The target is a muconolactone isomerase domain-containing protein from a Chloroflexota bacterium.

Target sequence: MMLFLVIATPQPARPSDVVVQRRKMWPWAQNILDLGHARSFYGRPGRGMAAVWDVEDNQMLHSYLNQQSEIMPANFQIFPMIDMDVDFVN

Starting nanobody, numbered sequentially along the chain: QVQLQESGGGLVQAGGSLRLSCAASGNISSDSNMGWYRQAPGKEREFVAGIDRAYTRAADSVKGRFTISRDNAKNTVYLQMNSLKPEDTAVYYCAAFGYRTAEQYWGQGTQVTVSS

Predicted complex (target, then binder):
Amino acid sequence: MMLFLVIATPQPARPSDVVVQRRKMWPWAQNILDLGHARSFYGRPGRGMAAVWDVEDNQMLHSYLNQQSEIMPANFQIFPMIDMDVDFVN
Amino acid sequence: QVQLQESGGGLVQAGGSLRLSCAASGNISSDSNMGWYRQAPGKEREFVAGIDRAYTRAADSVKGRFTISRDNAKNTVYLQMNSLKPEDTAVYYCAAFGYRTAEQYWGQGTQVTVSS
């Protein structure tokens, strides 16, 4: 499994113009959390999301980010991460 | 465009087993993730188990007792429920989540009742 921090910055829009997309986003995110393909999703003040993804490979992340963009077009900043195992750090 | 039909529910004594089936009709990709949720009277619907390609996950409350599997040739997902407890009594729903469109599809549900 591979960890990524992904910061989503959607295209500028009035909040009232994206209500339908926002309604779709949470059930979509909940499914991913249920399956364990993400550890967390957070909303960002203003607009946007930050999420910690736990995926099998780059293709799985790519597919999920495409799904996210189909709901709400966005730019993504993707930061590969590792678990800080105490044995590795020591 | 995708329809889900659950089957296999019923009445069973505590400690018993059931196998639920969910047949998907319509154009569903083998890459779509599918899962089982349940809702007991007066409670919120909760995740039970899910399958995405080769990955499976079960909720902590059913881990080790329930197993999800998928037959892509039949477009069918199964939930094998072993060591059933009265707390497992609920309506069990099958769900499917589209690969490209993030669409959600839900079955009508099947009742599972576990008696003491």

All structures and effects described here come from computer prediction, and real binding may differ.

The binder with Tyr99 to Lys, in CDR3, should bind the target less avidly than the starting sequence, our first template. Neither can be placed reliably on the target, so contacts cannot explain the difference. The template keeps Tyr99.

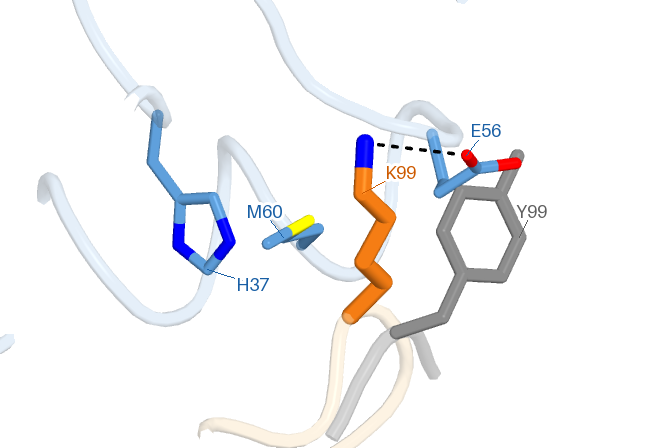
Tyr99 to Lys near target His37, Glu56 and Met60, with the old binder laid onto the new pose (old side chain gray, new orange, target residues blue). In every panel, a dashed line is a polar contact in that particular model; the text goes by what most predictions agree on, which may be fewer bonds.

Our calculations indicate that Met34 to Phe in CDR1, together with Gly98 to Ile in CDR3, favors complex formation. The binder now takes a defined position, although its Phe34 only grazes target Leu35 and its Ile98 makes no lasting contact. These bulkier side chains may help indirectly by shaping the loops. This design becomes the template.

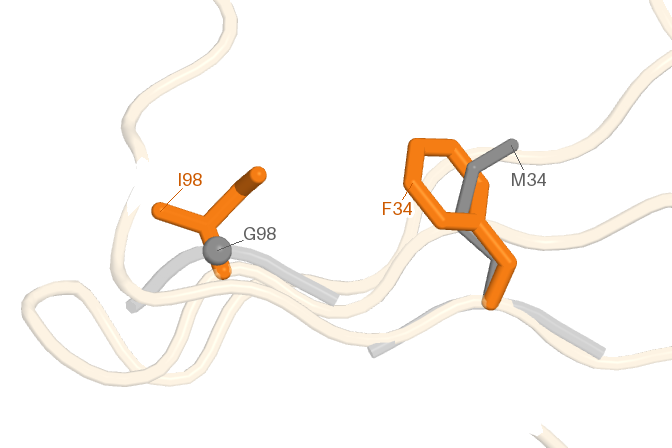
Gly98 to Ile and Met34 to Phe, with the old binder laid onto the new pose and no target residue close enough to draw.

With Asp52 to Ala in CDR2, predicted affinity falls sharply. The binder's aspartate hydrogen-bonds to target Tyr64, which alanine's methyl group cannot do, and the binding mode becomes uncertain. This template may depend on that bond, and it keeps Asp52.

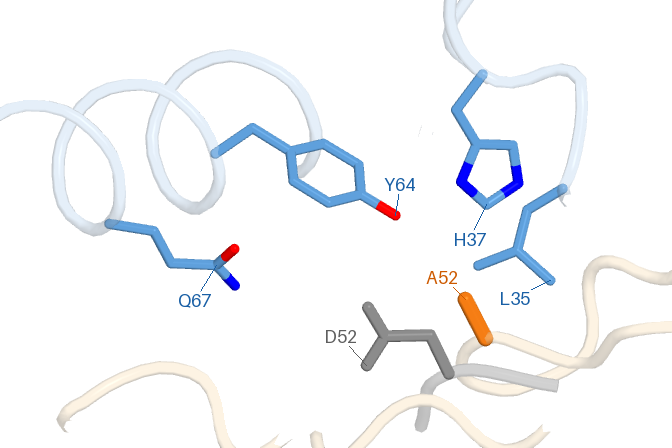
Asp52 to Ala beside target Leu35, His37, Tyr64 and Gln67.

The Asp31 to Gln, Asp52 to Thr mutant should bind much less avidly than the template. Binder Asp31, in CDR1, has no stable contact to lose, but threonine may be a poor substitute for the carboxylate that bonds to target Tyr64. No dependable complex emerges, and both mutations are dropped.

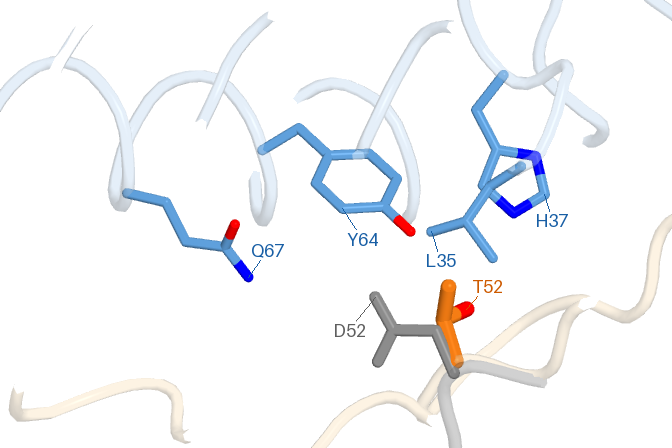
Asp52 to Thr, laid onto the earlier pose, beside target Leu35, His37, Tyr64 and Gln67.

With Asp31 to Tyr, Phe34 to Tyr and Arg57 to Gln, the binder is predicted to hold the target far less firmly. Its placement becomes unclear. Of the three original residues, Arg57 in CDR2 does the most, resting against target Leu35 and Gly36 and hydrogen-bonding to the backbone of Gly36 and Asp54. The shorter, neutral glutamine may not reach those partners. The template stands.

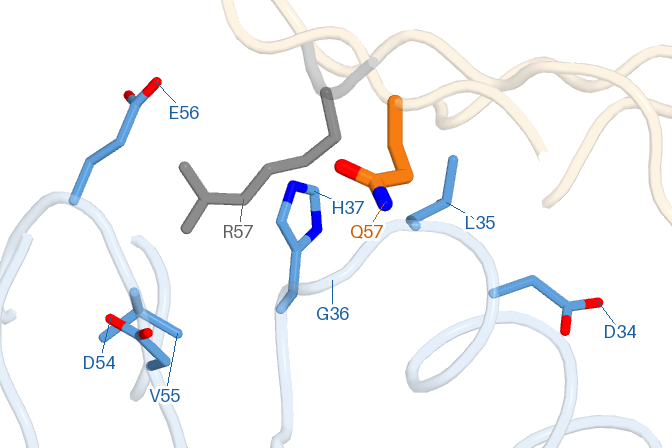
Arg57 to Gln beside the target's Asp34 to His37 and Asp54 to Glu56 stretches.

The binder with Tyr55 to Phe and Phe97 to Tyr should bind less avidly than the template. In CDR2, Tyr55 lies against target Glu56 and Met60 and hydrogen-bonds to Asp57, a bond that phenylalanine's ring cannot make. In CDR3, Phe97 sits on target Pro27, Trp28 and Asn31, where an added hydroxyl may fit poorly. Either change could account for the unsettled complex, and neither is kept.

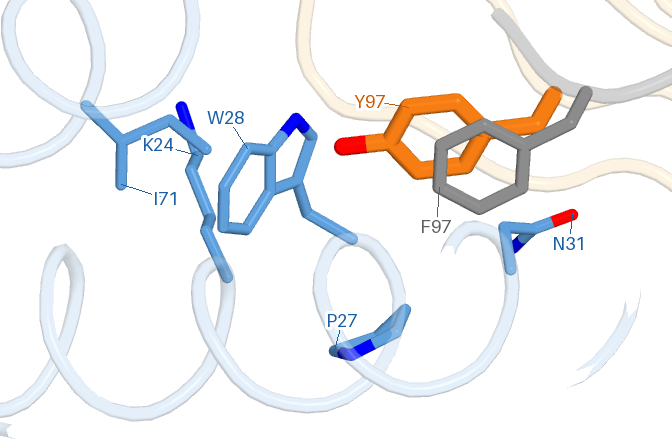
Phe97 to Tyr among target Lys24, Pro27, Trp28, Asn31 and Ile71.

The calculations indicate that Asn33 to Leu with Arg57 to Trp strongly disfavors complex formation. Leucine cannot reproduce the hydrogen bond from binder Asn33, in CDR1, to target Asn31, and tryptophan lacks arginine's charge and flexible reach. The binder has no clear resting place, and the template is unchanged.

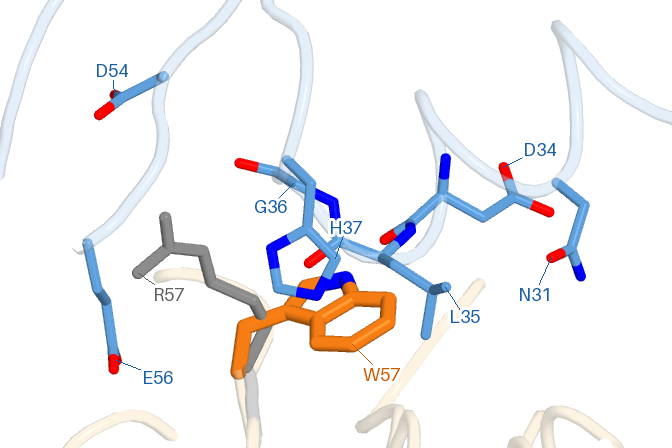
Arg57 to Trp, laid onto the earlier pose, near target Leu35, Gly36, His37 and Asp54.

With Arg53 to His, Arg57 to Ala and Phe97 to Leu, expected affinity drops steeply. The mutations shorten Arg53, the CDR2 partner of target Ser63, remove the group that bonds to the target backbone, and take the aromatic ring away from target Trp28. No reliable arrangement remains to show which matters most. All are discarded.

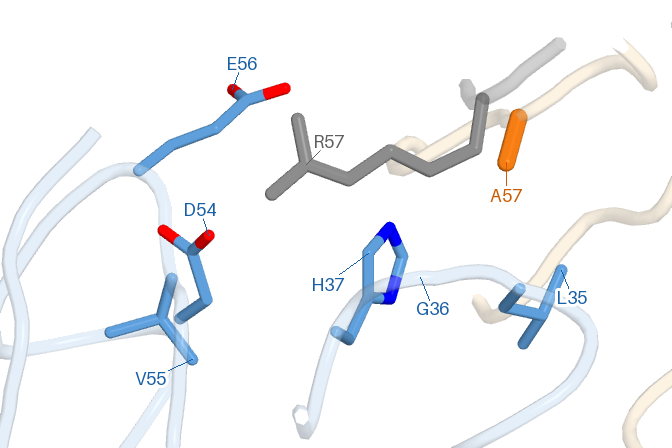
Arg57 to Ala near target Leu35, Gly36, His37 and Asp54.

The Asn33 to Gly, Phe97 to Tyr mutant should bind less avidly than the template. Glycine has no side chain to bond with target Asn31, and tyrosine again brings a hydroxyl toward the largely nonpolar target Pro27 and Trp28. The docking is uncertain, and the template stays.

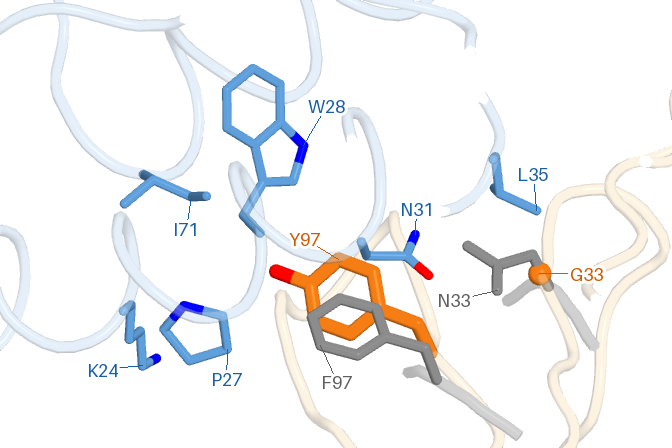
Phe97 to Tyr and Asn33 to Gly near target Pro27, Trp28, Asn31 and Leu35.

With Gly50 to Gln in CDR2, the modelled binder holds the target much less firmly. Its Gly50 just brushes target Leu35, and with glutamine the defined binding mode disappears. There is probably little room for a long polar side chain here, so glycine remains.

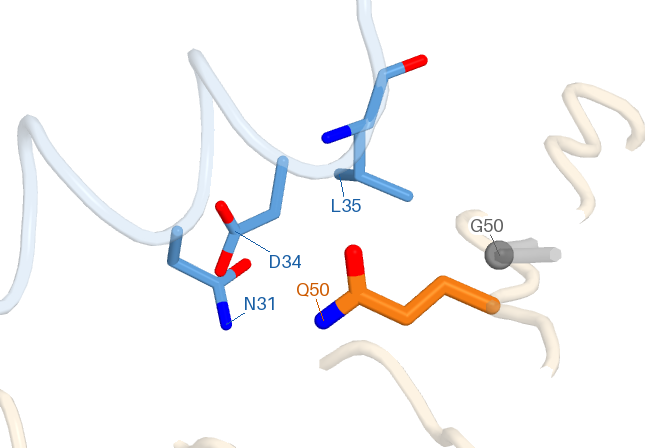
Gly50 to Gln beside target Asn31, Asp34 and Leu35.

The binder with Asp52 to Ser and Tyr99 to Asp should bind about as avidly as the template. Its Ser52 loses the bond to target Tyr64, while Asp99 trades ring contact with target Gln67 for a backbone hydrogen bond. The binder shifts, gaining bonds from its Asn33 to target Tyr64 and from its Arg57 to the backbone of target Leu33, but losing contacts with target Pro27, Asp34 and Ser63. Gains and losses apparently cancel, and the template is retained.

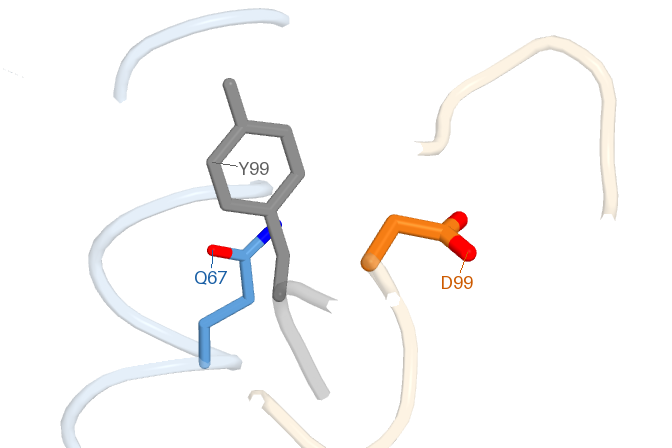
Tyr99 to Asp beside target Gln67, with the old binder laid onto the new pose.

Our calculations indicate that Gly50 to Asp, Arg57 to Pro and Phe97 to Leu together strongly disfavor complex formation. A charge replaces the glycine next to target Leu35, proline cannot donate arginine's hydrogen bonds, and leucine offers target Trp28 no ring. The complex is poorly defined, and none is adopted.

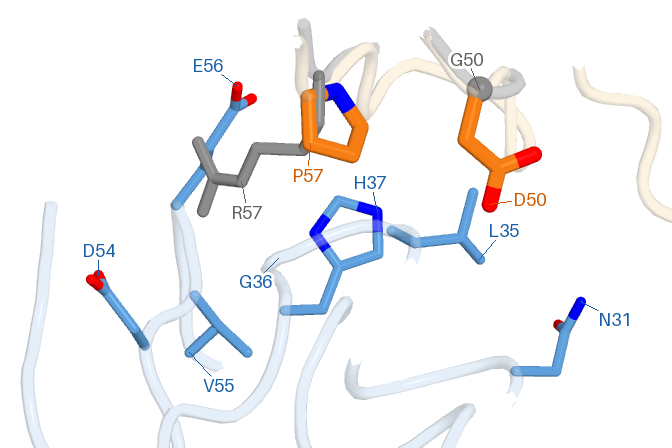
Arg57 to Pro and Gly50 to Asp, laid onto the earlier pose, near target Leu35, Gly36 and Asp54.

With Arg53 to Trp, Tyr99 to Phe and Ala102 to Ile, predicted affinity rises. The binder's Trp53 exchanges a hydrogen bond to target Ser63 for broad contact with Ser63, Tyr64 and Gln67. Its Phe99 reaches beyond target Gln67 to Trp28, Glu70 and Ile71, and Ile102 in CDR3 extends from target Lys24 to Pro27 and Ile71. Covering more of these helices with nonpolar side chains probably outweighs two losses: binder Tyr37's bond to target Asp34 and binder Arg57's contact with target Leu35. All three mutations enter the template.

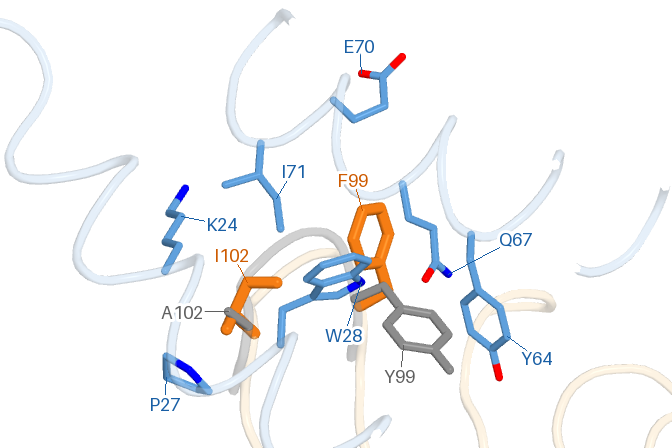
Tyr99 to Phe and Ala102 to Ile near target Lys24, Pro27, Trp28, Gln67, Glu70 and Ile71.

The Ser32 to Asp, Asp52 to Ala mutant should bind more avidly than the template. The contacts do not explain why. Binder position 32, in CDR1, has no steady partner either way, Ala52 gives up the bond to target Tyr64 for glancing contact, and binder Ile102 leaves target Ile71. Since Ala52 alone was predicted to be harmful earlier, its effect probably depends on the surrounding sequence, perhaps Asp32 or the neighboring Trp53. This design becomes the template.

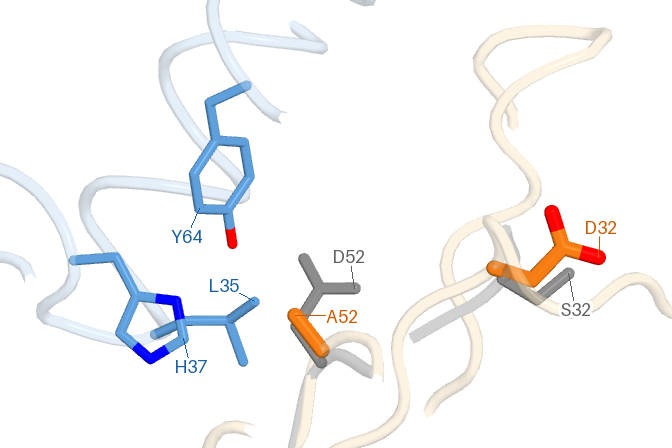
Asp52 to Ala and Ser32 to Asp, with target Leu35, His37 and Tyr64.

With Phe99 to His, the binder is expected to hold the target far less firmly. Histidine keeps contact with target Gln67 but loses Trp28, Glu70 and Ile71, suggesting that this patch prefers the larger, less polar ring. The binder gains bonds to target Asp34, but its Phe47, Trp53 and Tyr55 each lose an interaction. Phe99 stays.

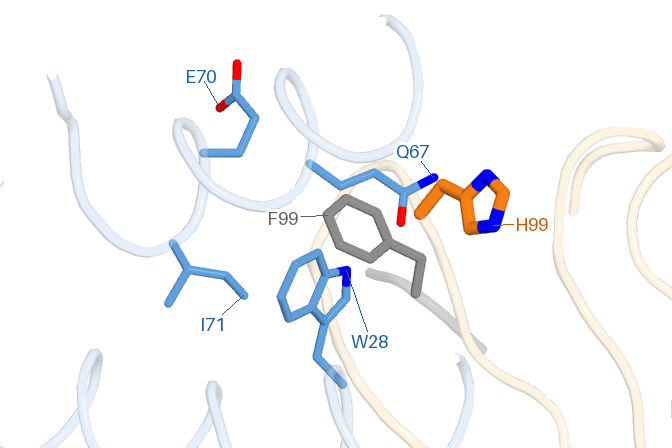
Phe99 to His among target Trp28, Gln67, Glu70 and Ile71.

The binder with Trp53 to Glu, Arg57 to Lys and Ile102 to Leu should bind much less avidly than the template. Glutamate replaces the broad ring lying on target Tyr64, and leucine alters the shape that meets target Lys24, Pro27 and Trp28. Lysine keeps the charge but may not reproduce both arginine's salt bridge to target Asp54 and its bond to the Gly36 backbone. Placement becomes unreliable, and the template stands.

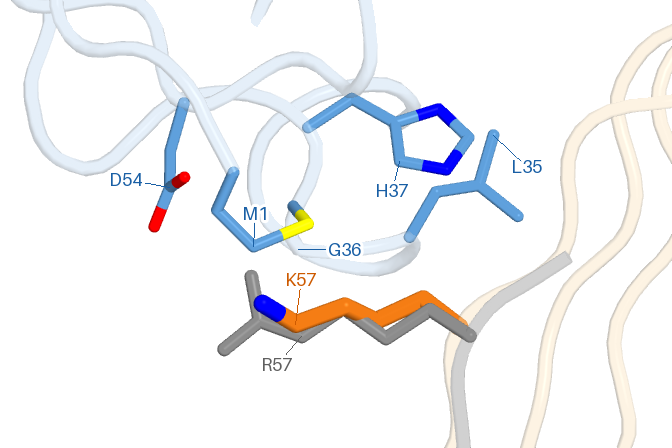
Arg57 to Lys near target Met1, Leu35, Gly36, His37 and Asp54.

The calculations indicate that Ile51 to Trp, Tyr55 to Arg and Ile102 to Gly strongly disfavor complex formation. Tryptophan may crowd a CDR2 position that only skims target Leu35, arginine removes the ring on target Met60, and glycine gives up the side chain covering target Pro27 and Trp28. No definite binding mode survives, and these mutations are dropped.

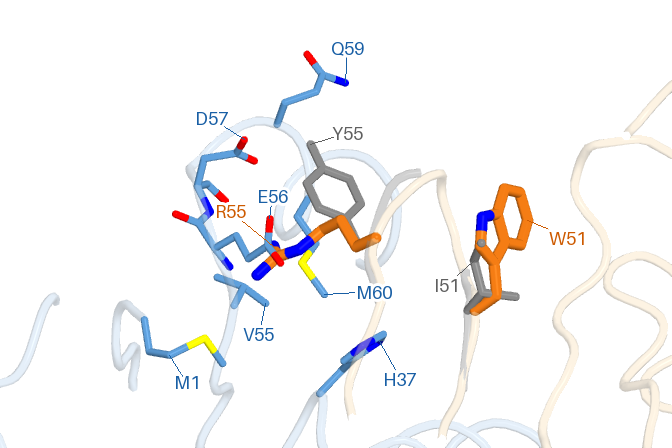
Tyr55 to Arg and Ile51 to Trp, laid onto the earlier pose, near target Glu56, Asp57 and Met60.

With Thr101 to Glu in CDR3, computed affinity rises. Neither side chain touches the target consistently, but binder Arg57 gains contact with target Met1, and binder Ile102 returns to target Ile71. The benefit seems indirect, and the mutation is kept.

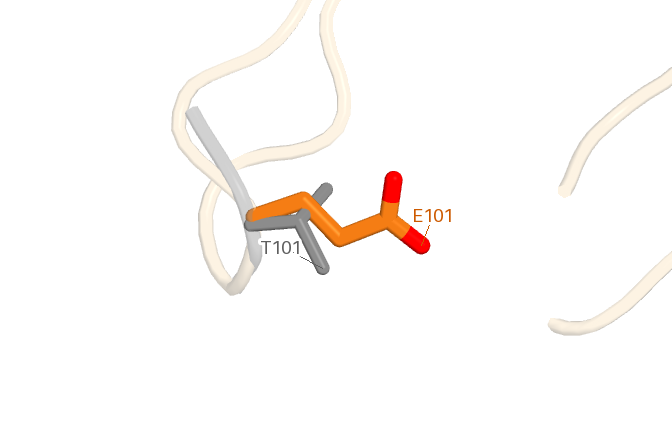
Thr101 to Glu, with no target residue close enough to draw.

This is the best design overall, with a confidently modelled interface and a far better predicted outcome than the start. It carries Ser32 to Asp, Met34 to Phe, Asp52 to Ala, Arg53 to Trp, Gly98 to Ile, Tyr99 to Phe, Thr101 to Glu and Ala102 to Ile.

Final sequence: QVQLQESGGGLVQAGGSLRLSCAASGNISSDDNFGWYRQAPGKEREFVAGIAWAYTRAADSVKGRFTISRDNAKNTVYLQMNSLKPEDTAVYYCAAFIFREIEQYWGQGTQVTVSS

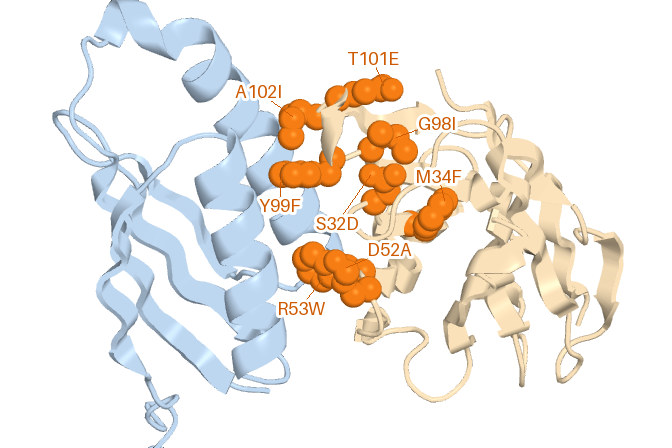
The final complex, with the target pale blue, the binder pale orange and side chains that differ from the start as orange spheres.

For this target, the predictions favor aromatic and nonpolar side chains over the helices. Binder Phe97, Phe99 and Ile102 cover the patch around target Pro27, Trp28 and Ile71, Trp53 lies along target Ser63, Tyr64 and Gln67, and framework Phe47 meets target Asp34 and Leu35. Hydrogen bonds complete the interface: binder Asn33 to target Asn31, binder Tyr55 to target Asp57, binder Arg57 to the backbone of target Gly36 and Asp54, and the backbone of binder Asp31 to target Gln67.

The predictions also favor glycine at binder position 50 and, in the final background, alanine at 52. They argue against Gln50 and His99, and against replacing Asn33, Tyr55, Arg57 or Phe97, although those four were only ever changed alongside other residues.